# Designing a minibinder for a pyridoxamine 5'-phosphate oxidase family protein

Target sequence: MAKPDIRKVIGEYLEEAKLMCLATSKDNKPWACTVWYVHDEDWNLYFISQKARRHSIELKENPNVAGTIVLPHVKGSGEKVRGLQFEGTARACKLTELMKAHKLYISKYELAEDIPKLELLKLSLSYTYYKITPSVIVLFDEINFPDEPRQELVLK

Starting binder: DEEIDELVQILANVTDEISEDELRALVEFLIEEFVKELEKGESTEEQLFEIVKVLISKLRGDDDEEEVEKEAEKFFELLMKVIKKRMRERRR

The two are predicted to dock like this:
Amino acid sequence: MAKPDIRKVIGEYLEEAKLMCLATSKDNKPWACTVWYVHDEDWNLYFISQKARRHSIELKENPNVAGTIVLPHVKGSGEKVRGLQFEGTARACKLTELMKAHKLYISKYELAEDIPKLELLKLSLSYTYYKITPSVIVLFDEINFPDEPRQELVLK
Amino acid sequence: DEEIDELVQILANVTDEISEDELRALVEFLIEEFVKELEKGESTEEQLFEIVKVLISKLRGDDDEEEVEKEAEKFFELLMKVIKKRMRERRR
Repeated sequence: MAKPDIRKVIGEYLEEAKLMCLATSKDNKPWACTVWYVHDEDWNLYFISQKARRHSIELKENPNVAGTIVLPHVKGSGEKVRGLQFEGTARACKLTELMKAHKLYISKYELAEDIPKLELLKLSLSYTYYKITPSVIVLFDEINFPDEPRQELVLK
Repeated sequence: DEEIDELVQILANVTDEISEDELRALVEFLIEEFVKELEKGESTEEQLFEIVKVLISKLRGDDDEEEVEKEAEKFFELLMKVIKKRMRERRR
């Protein structure tokens, strides 16, 4: 029997899920928030948020972040778990990264209307896209890896 | 156009990640859109300056407010000269 490809499964789960729980910290005090995300072909993660939010302020001072992406459960306890954990660094997107993230956002959430570029720049007065570059991704997958559900992938 | 070349050069000094052709396209885009905004009265010059500051910050990839404002002032002064010239020409 062929073993499931860890990279393929991670890619499928990144595409399937929509929300992530993102952890930031300052002065040894953690914070967690839930954001809509997108990903690129290198598994960088992107989200848009107000510059004034606590997590936005914290990641500017401490770029080290972590997070989880859990695929939904219907019944709850006892259901097989599928999800991702990650750690990495976060920063505000540069212009080209912002444009890329915006296109990914339109595609993933099937938005019919393209926002004019000037309106996107106006939005950037108080909001920005952030880029998370993971260094480690953990797949926890009781469906594809029932005997050893935790599969760790170290990235660069 | 000499003024367009100067605008492109100011942006090229801010970033090395975007080609000169793409920066030229960006400059022409800003001129066209800002002309529209001002003719319709939908934005003030002060509001357009704030947009330019955001753009410079995104091109630099950092939040150095002092340097961003300095570079934005330089770019915006010349940009508005070109915009006002184009607005006069369109009214003929």

All structures and binding effects described here are computed, not measured.

## 1. Phe29→Glu

The Phe29→Glu variant is likely to bind more avidly than the starting design. In the binder's second helix, Phe29 lies against target Lys117 and Leu118. Glutamate gives up Leu118 but forms a salt bridge with Lys117 and a hydrogen bond to its backbone, so it plausibly suits this charged spot better than an aromatic ring.

Elsewhere, binder Glu33 picks up Leu118, Leu55 shifts from target Leu95 to Leu121, and Asp63 loses its packing against target Lys60. This variant becomes the incumbent, the design to beat.

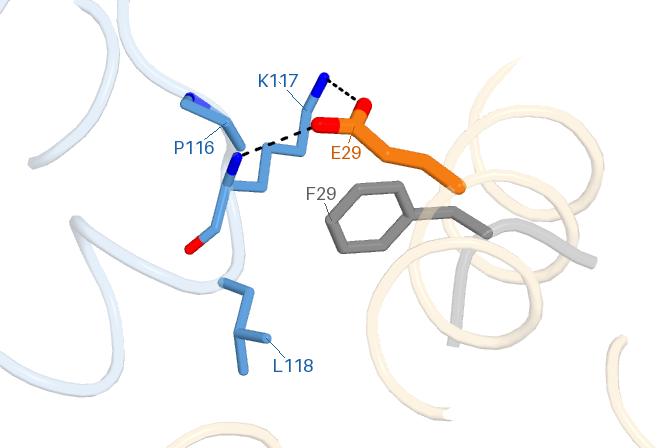
Phe29→Glu beside target Pro116, Lys117 and Leu118, with the old side chain gray, the new one orange and target residues blue. Each close-up shows one of several predicted models, with close polar atoms joined by dashes; some don't hold up in repeat predictions, and the text doesn't count them.

## 2. Glu42→Arg

For Glu42→Arg, the prediction is essentially no change in affinity. Neither side chain at this binder loop position makes lasting contact with the target, which probably explains why reversing the charge matters so little. The incumbent stays.

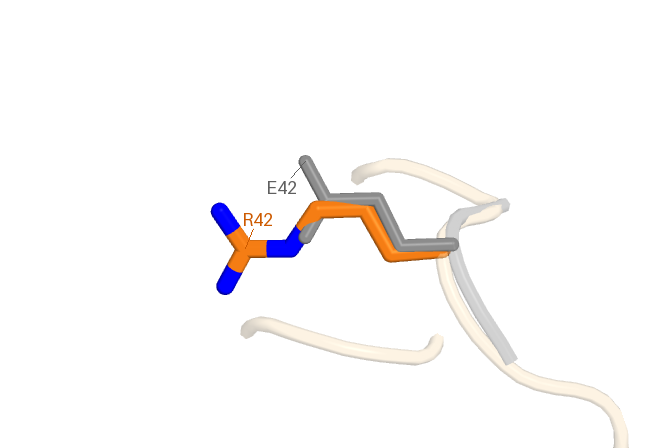
Glu42→Arg, with no target residue near enough to draw.

## 3. Glu17→Arg and Phe34→Asp

With Glu17→Arg and Phe34→Asp, the modelled association deteriorates sharply, and the binder cannot be placed reliably. In the incumbent, loop residue Glu17 forms a salt bridge with target Lys94, while Phe34 in helix 2 rests against target Leu118. Arginine could repel the lysine, and aspartate replaces a hydrophobic contact with a charge. Either could be responsible, and both are dropped.

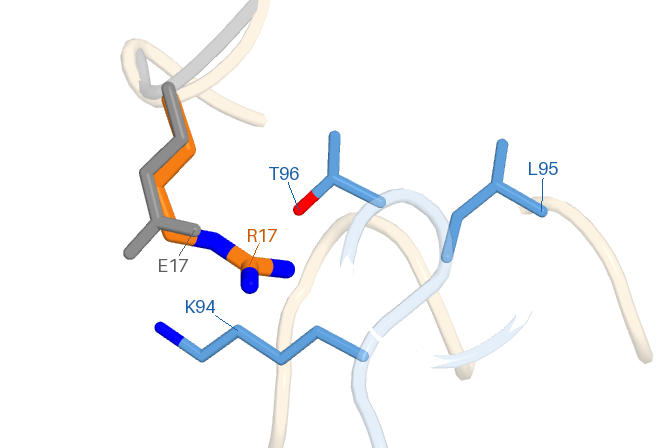
Glu17→Arg near target Lys94, Leu95 and Thr96, with the variant overlaid on the incumbent's pose.

## 4. Glu17→Asp and Ser57→Gln

Together, Glu17→Asp and Ser57→Gln are predicted to favor binding. Aspartate, one methylene shorter, keeps the salt bridge to target Lys94 without glutamate's additional packing. Binder position 57, in helix 3, has no persistent target contact before or after. The contacts do not explain the gain, and neither substitution can claim it alone. Both enter the incumbent.

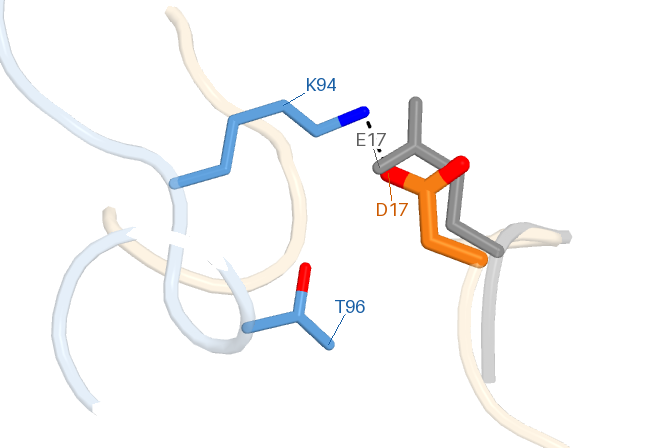
Glu17→Asp beside target Lys94 and Thr96.

## 5. Asp1→Ser and Lys58→Leu

The effect of Asp1→Ser with Lys58→Leu is an improvement in predicted target engagement. The binder's first residue stays clear of the target. At position 58 in helix 3, both lysine and leucine nestle against target Leu95 and Leu98 and make a backbone-to-backbone hydrogen bond with Leu95.

Leucine may suit these nonpolar neighbors because it brings no charge that needs solvating, although a contribution from Ser1 cannot be excluded. Both are carried forward.

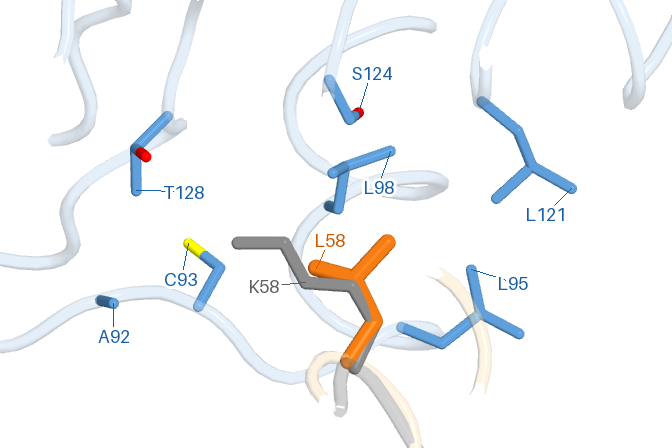
Lys58→Leu among target residues including Leu95, Leu98, Leu121 and Thr128.

## 6. Glu33→Phe and Ile51→Met

The variant with Glu33→Phe and Ile51→Met is likely to bind far less avidly than the incumbent. Binder Glu33 touches target Leu118, and Ile51 in helix 3 fits against Leu118, Leu121 and Lys122. In the variant the binder sits differently: Phe33 meets Lys122 and Leu125, and Met51 meets Leu121 and Leu125.

Both positions lose Leu118, suggesting that the added hydrophobic surface does not make up for the original fit. The pair is discarded.

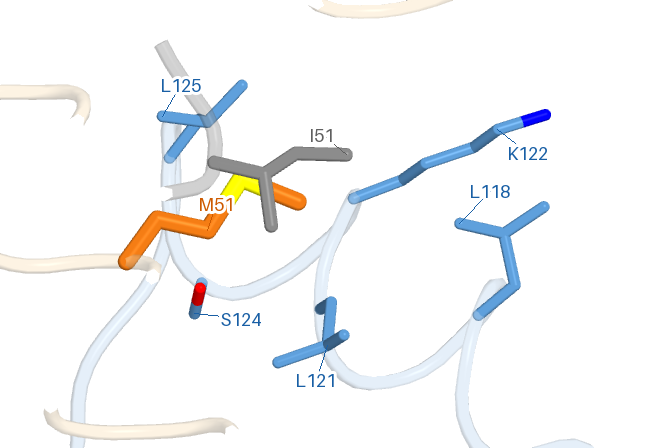
Ile51→Met near target Leu118, Leu121, Lys122, Ser124 and Leu125.

## 7. Leu26→Trp and Leu59→Ser

For Leu26→Trp with Leu59→Ser, the prediction is a loss of affinity. In binder helix 2, Leu26 contacts target Lys117, while tryptophan also reaches Leu95, Met99 and Leu121. In helix 3, Leu59 lies against target Leu95, but serine only grazes it and Lys94. The salt bridge to Lys94 passes from binder Asp17 to Asp16, and binder Leu30 gains target Leu118.

Lost nonpolar cover on Leu95, crowding by tryptophan, or both may outweigh the new contacts. Neither substitution is kept.

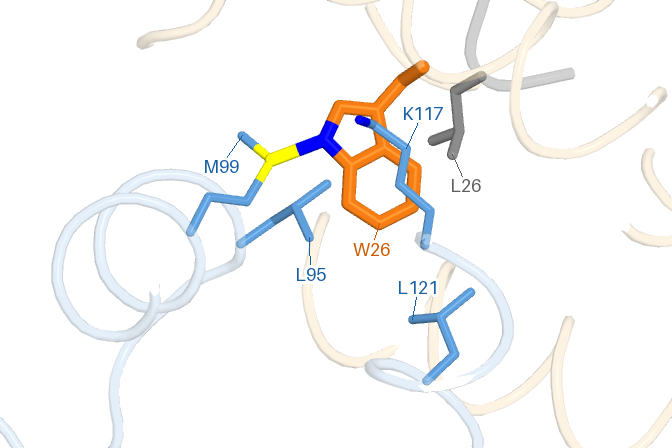
Leu26→Trp beside target Leu95, Met99, Lys117 and Leu121.

## 8. Ser43→Tyr and Leu58→Phe

With Ser43→Tyr and Leu58→Phe, the predicted association worsens greatly, leaving no trustworthy binding arrangement. Binder loop residue Ser43 only brushes target Lys122, whereas Leu58 is seated against target Leu95 and Leu98. A rigid ring may fit poorly in that seat, but Tyr43 also adds bulk at the interface's edge. The incumbent stands.

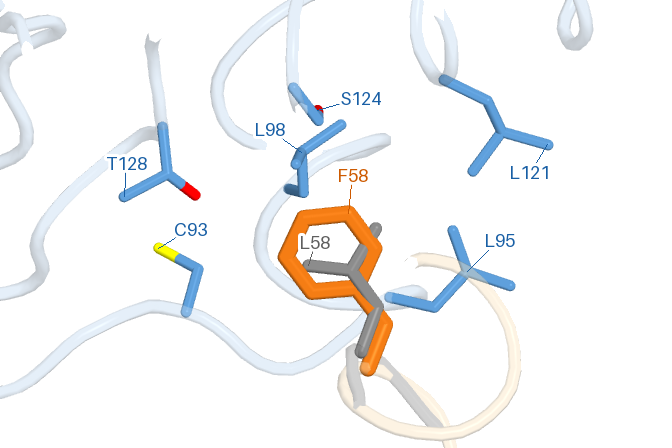
Leu58→Phe among target residues including Leu95, Leu98 and Ser124.

## 9. Ile51→Val and Arg60→Met

Ile51→Val with Arg60→Met is computed to be strongly unfavorable for binding. Binder Ile51 engages target Leu118, Leu121 and Lys122; the smaller valine merely skims target Lys51 and Leu125. Binder Arg60 lightly touches target Lys94, and methionine holds no contact. The salt bridge from binder Asp63 to target Lys60 also disappears.

Both replacements of Ile51 accompany large predicted losses, hinting that its shape matters, though neither is tested alone. This pair is set aside.

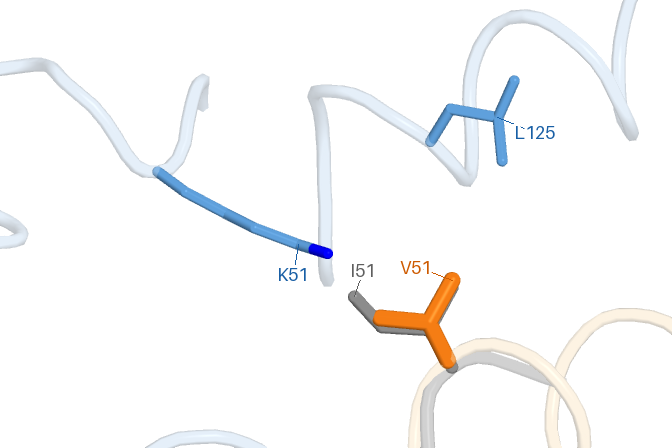
Ile51→Val near target Lys51 and Leu125, with the incumbent overlaid on the variant's pose.

## 10. Glu46→Ala

After Glu46→Ala, predicted target engagement is comparable to the incumbent's. This position in binder helix 3 has no regular partner on the target with either side chain, so trimming it presumably costs little. It is not adopted.

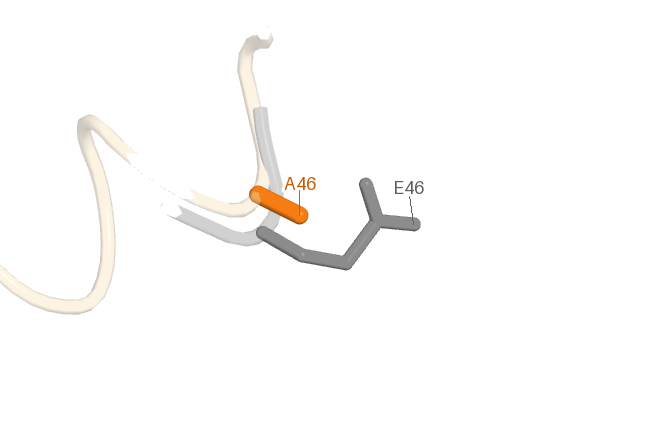
Glu46→Ala, with no target residue within drawing range.

## 11. Leu30→Arg and Asp63→Tyr

The variant with Leu30→Arg and Asp63→Tyr is expected to bind much less avidly, and its position on the target is uncertain. Leu30, in binder helix 2, makes glancing contact with target Leu121, so arginine would bring positive charge toward a patch of leucines and lysines. In a binder loop, Tyr63 cannot reproduce aspartate's salt bridge with target Lys60. Either could hurt, and neither is retained.

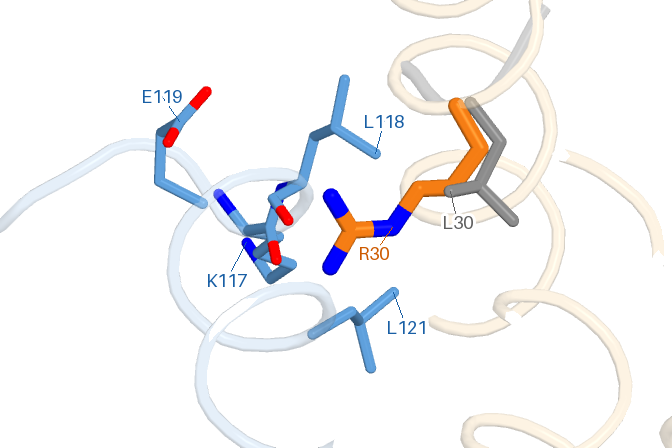
Leu30→Arg near target Lys117, Leu118, Glu119 and Leu121, with the variant overlaid on the incumbent's pose.

## 12. Leu26→Trp and Glu50→Ser

For Leu26→Trp with Glu50→Ser, the prediction is a large loss of affinity, with no dependable placement of the binder. Binder Leu26 adjoins target Lys117, and Glu50 in helix 3 only grazes target Leu125. Tryptophan is common to this variant and variant 7, which casts suspicion on its bulk, but each has a second substitution. The incumbent is unchanged.

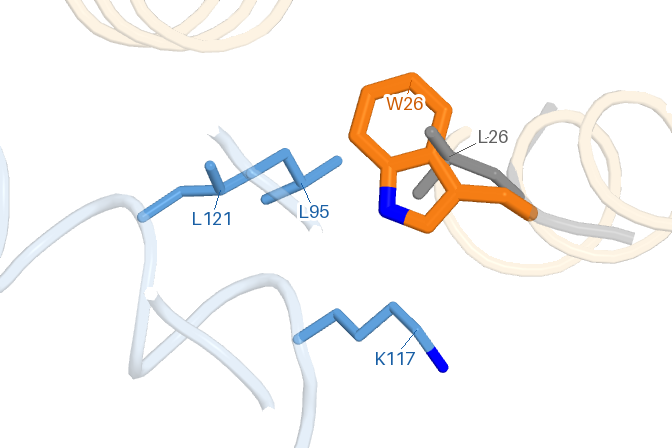
Leu26→Trp near target Leu95, Lys117 and Leu121, with the variant overlaid on the incumbent's pose.

## 13. Glu29→Leu and Glu33→Gly

With Glu29→Leu and Glu33→Gly, the modelled association seems to hold. Binder Leu29 still touches target Lys117 but loses the salt bridge and hydrogen bond, and Gly33 retains only faint contact with target Leu118.

This qualifies variant 1: the polar bonds of Glu29 appear dispensable here, so removing phenylalanine may have mattered as much as adding charge. The two substitutions could also offset each other. The incumbent keeps both glutamates.

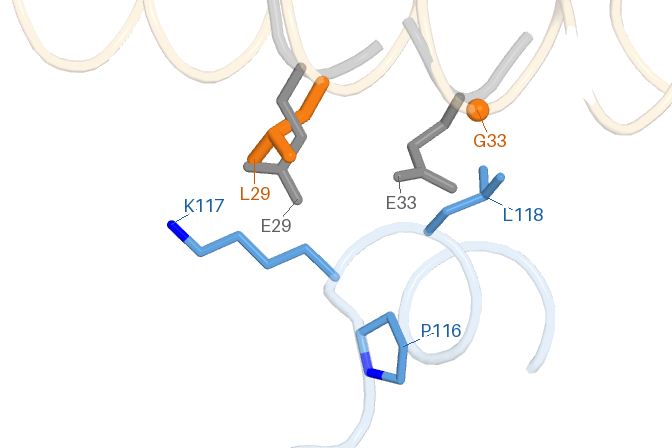
Glu29→Leu and Glu33→Gly beside target Pro116, Lys117 and Leu118.

## 14. Leu58→Tyr

Leu58→Tyr is predicted to be highly unfavorable for binding. Tyrosine preserves leucine's contacts with target Leu95 and Leu98, including the backbone hydrogen bond. It adds contacts with target Cys93, Lys94 and Ser124, and hydrogen bonds to Ser124 and the Tyr129 backbone. Meanwhile, binder Glu29 loses its hydrogen bond to target Lys117.

The ring may be accommodated at the expense of the fit elsewhere, consistent with the phenylalanine in variant 8. More contacts need not mean a better interface, and Leu58 stays.

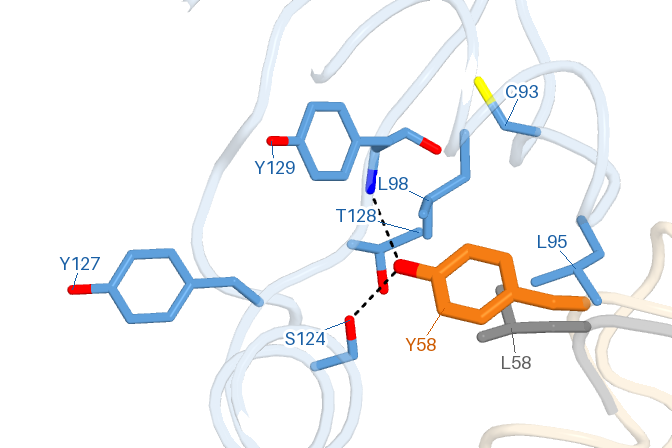
Leu58→Tyr among target residues including Cys93, Leu95, Leu98, Ser124 and Tyr129.

## 15. Ile18→Met

Ile18→Met improves predicted target engagement. Both side chains at this binder loop position rest against target Thr96, so the contacts do not explain the gain. Unbranched, flexible methionine may simply settle there more comfortably. It is carried forward.

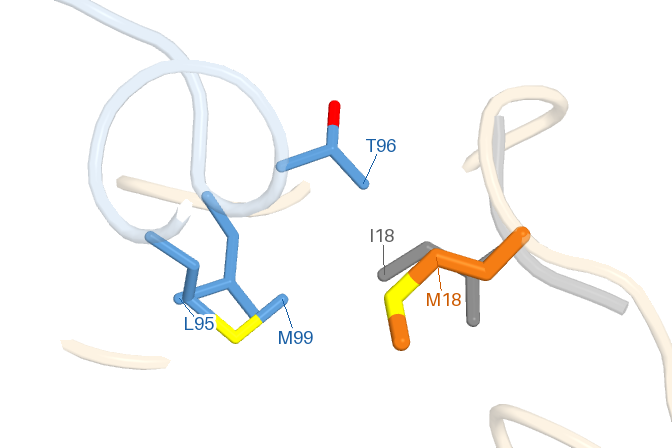
Ile18→Met beside target Leu95, Thr96 and Met99.

## What the target asks of a binder

The best design combines Asp1→Ser, Glu17→Asp, Ile18→Met, Phe29→Glu, Ser57→Gln and Lys58→Leu. It has a confidently modelled interface and is predicted to bind far better than the starting design.

Final binder: SEEIDELVQILANVTDDMSEDELRALVEELIEEFVKELEKGESTEEQLFEIVKVLIQLLRGDDDEEEVEKEAEKFFELLMKVIKKRMRERRR

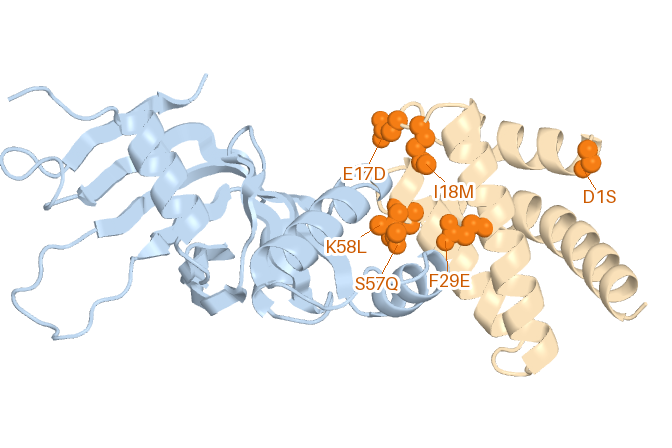
The final complex, with the target pale blue, the binder pale orange and side chains that differ from the start as orange spheres.

The predictions favor aliphatic side chains from binder helix 3 against the target's helical leucines: Ile51 at Leu118 and Leu121, Val54 at Leu125, Leu55 at Leu121, Leu58 at Leu95 and Leu98, and Leu59 at Leu95. Binder Phe34 adds cover on target Leu118, Leu26 adjoins target Lys117, and methionine is preferred to isoleucine beside target Thr96.

Around this core, binder acids meet target lysines: Asp17 with Lys94, Glu29 with Lys117, Glu37 with Lys122 and Asp63 with Lys60. Their individual importance is less certain, since position 29 also appears to accept leucine and position 37 is never varied.

The clearest thing to avoid is tyrosine at binder position 58, and probably phenylalanine too. On the weaker evidence of paired substitutions, the predictions also discourage reshaping Ile51, enlarging Leu26, making the hydrophobic contacts polar or charged, and removing the acids at binder positions 17 and 63.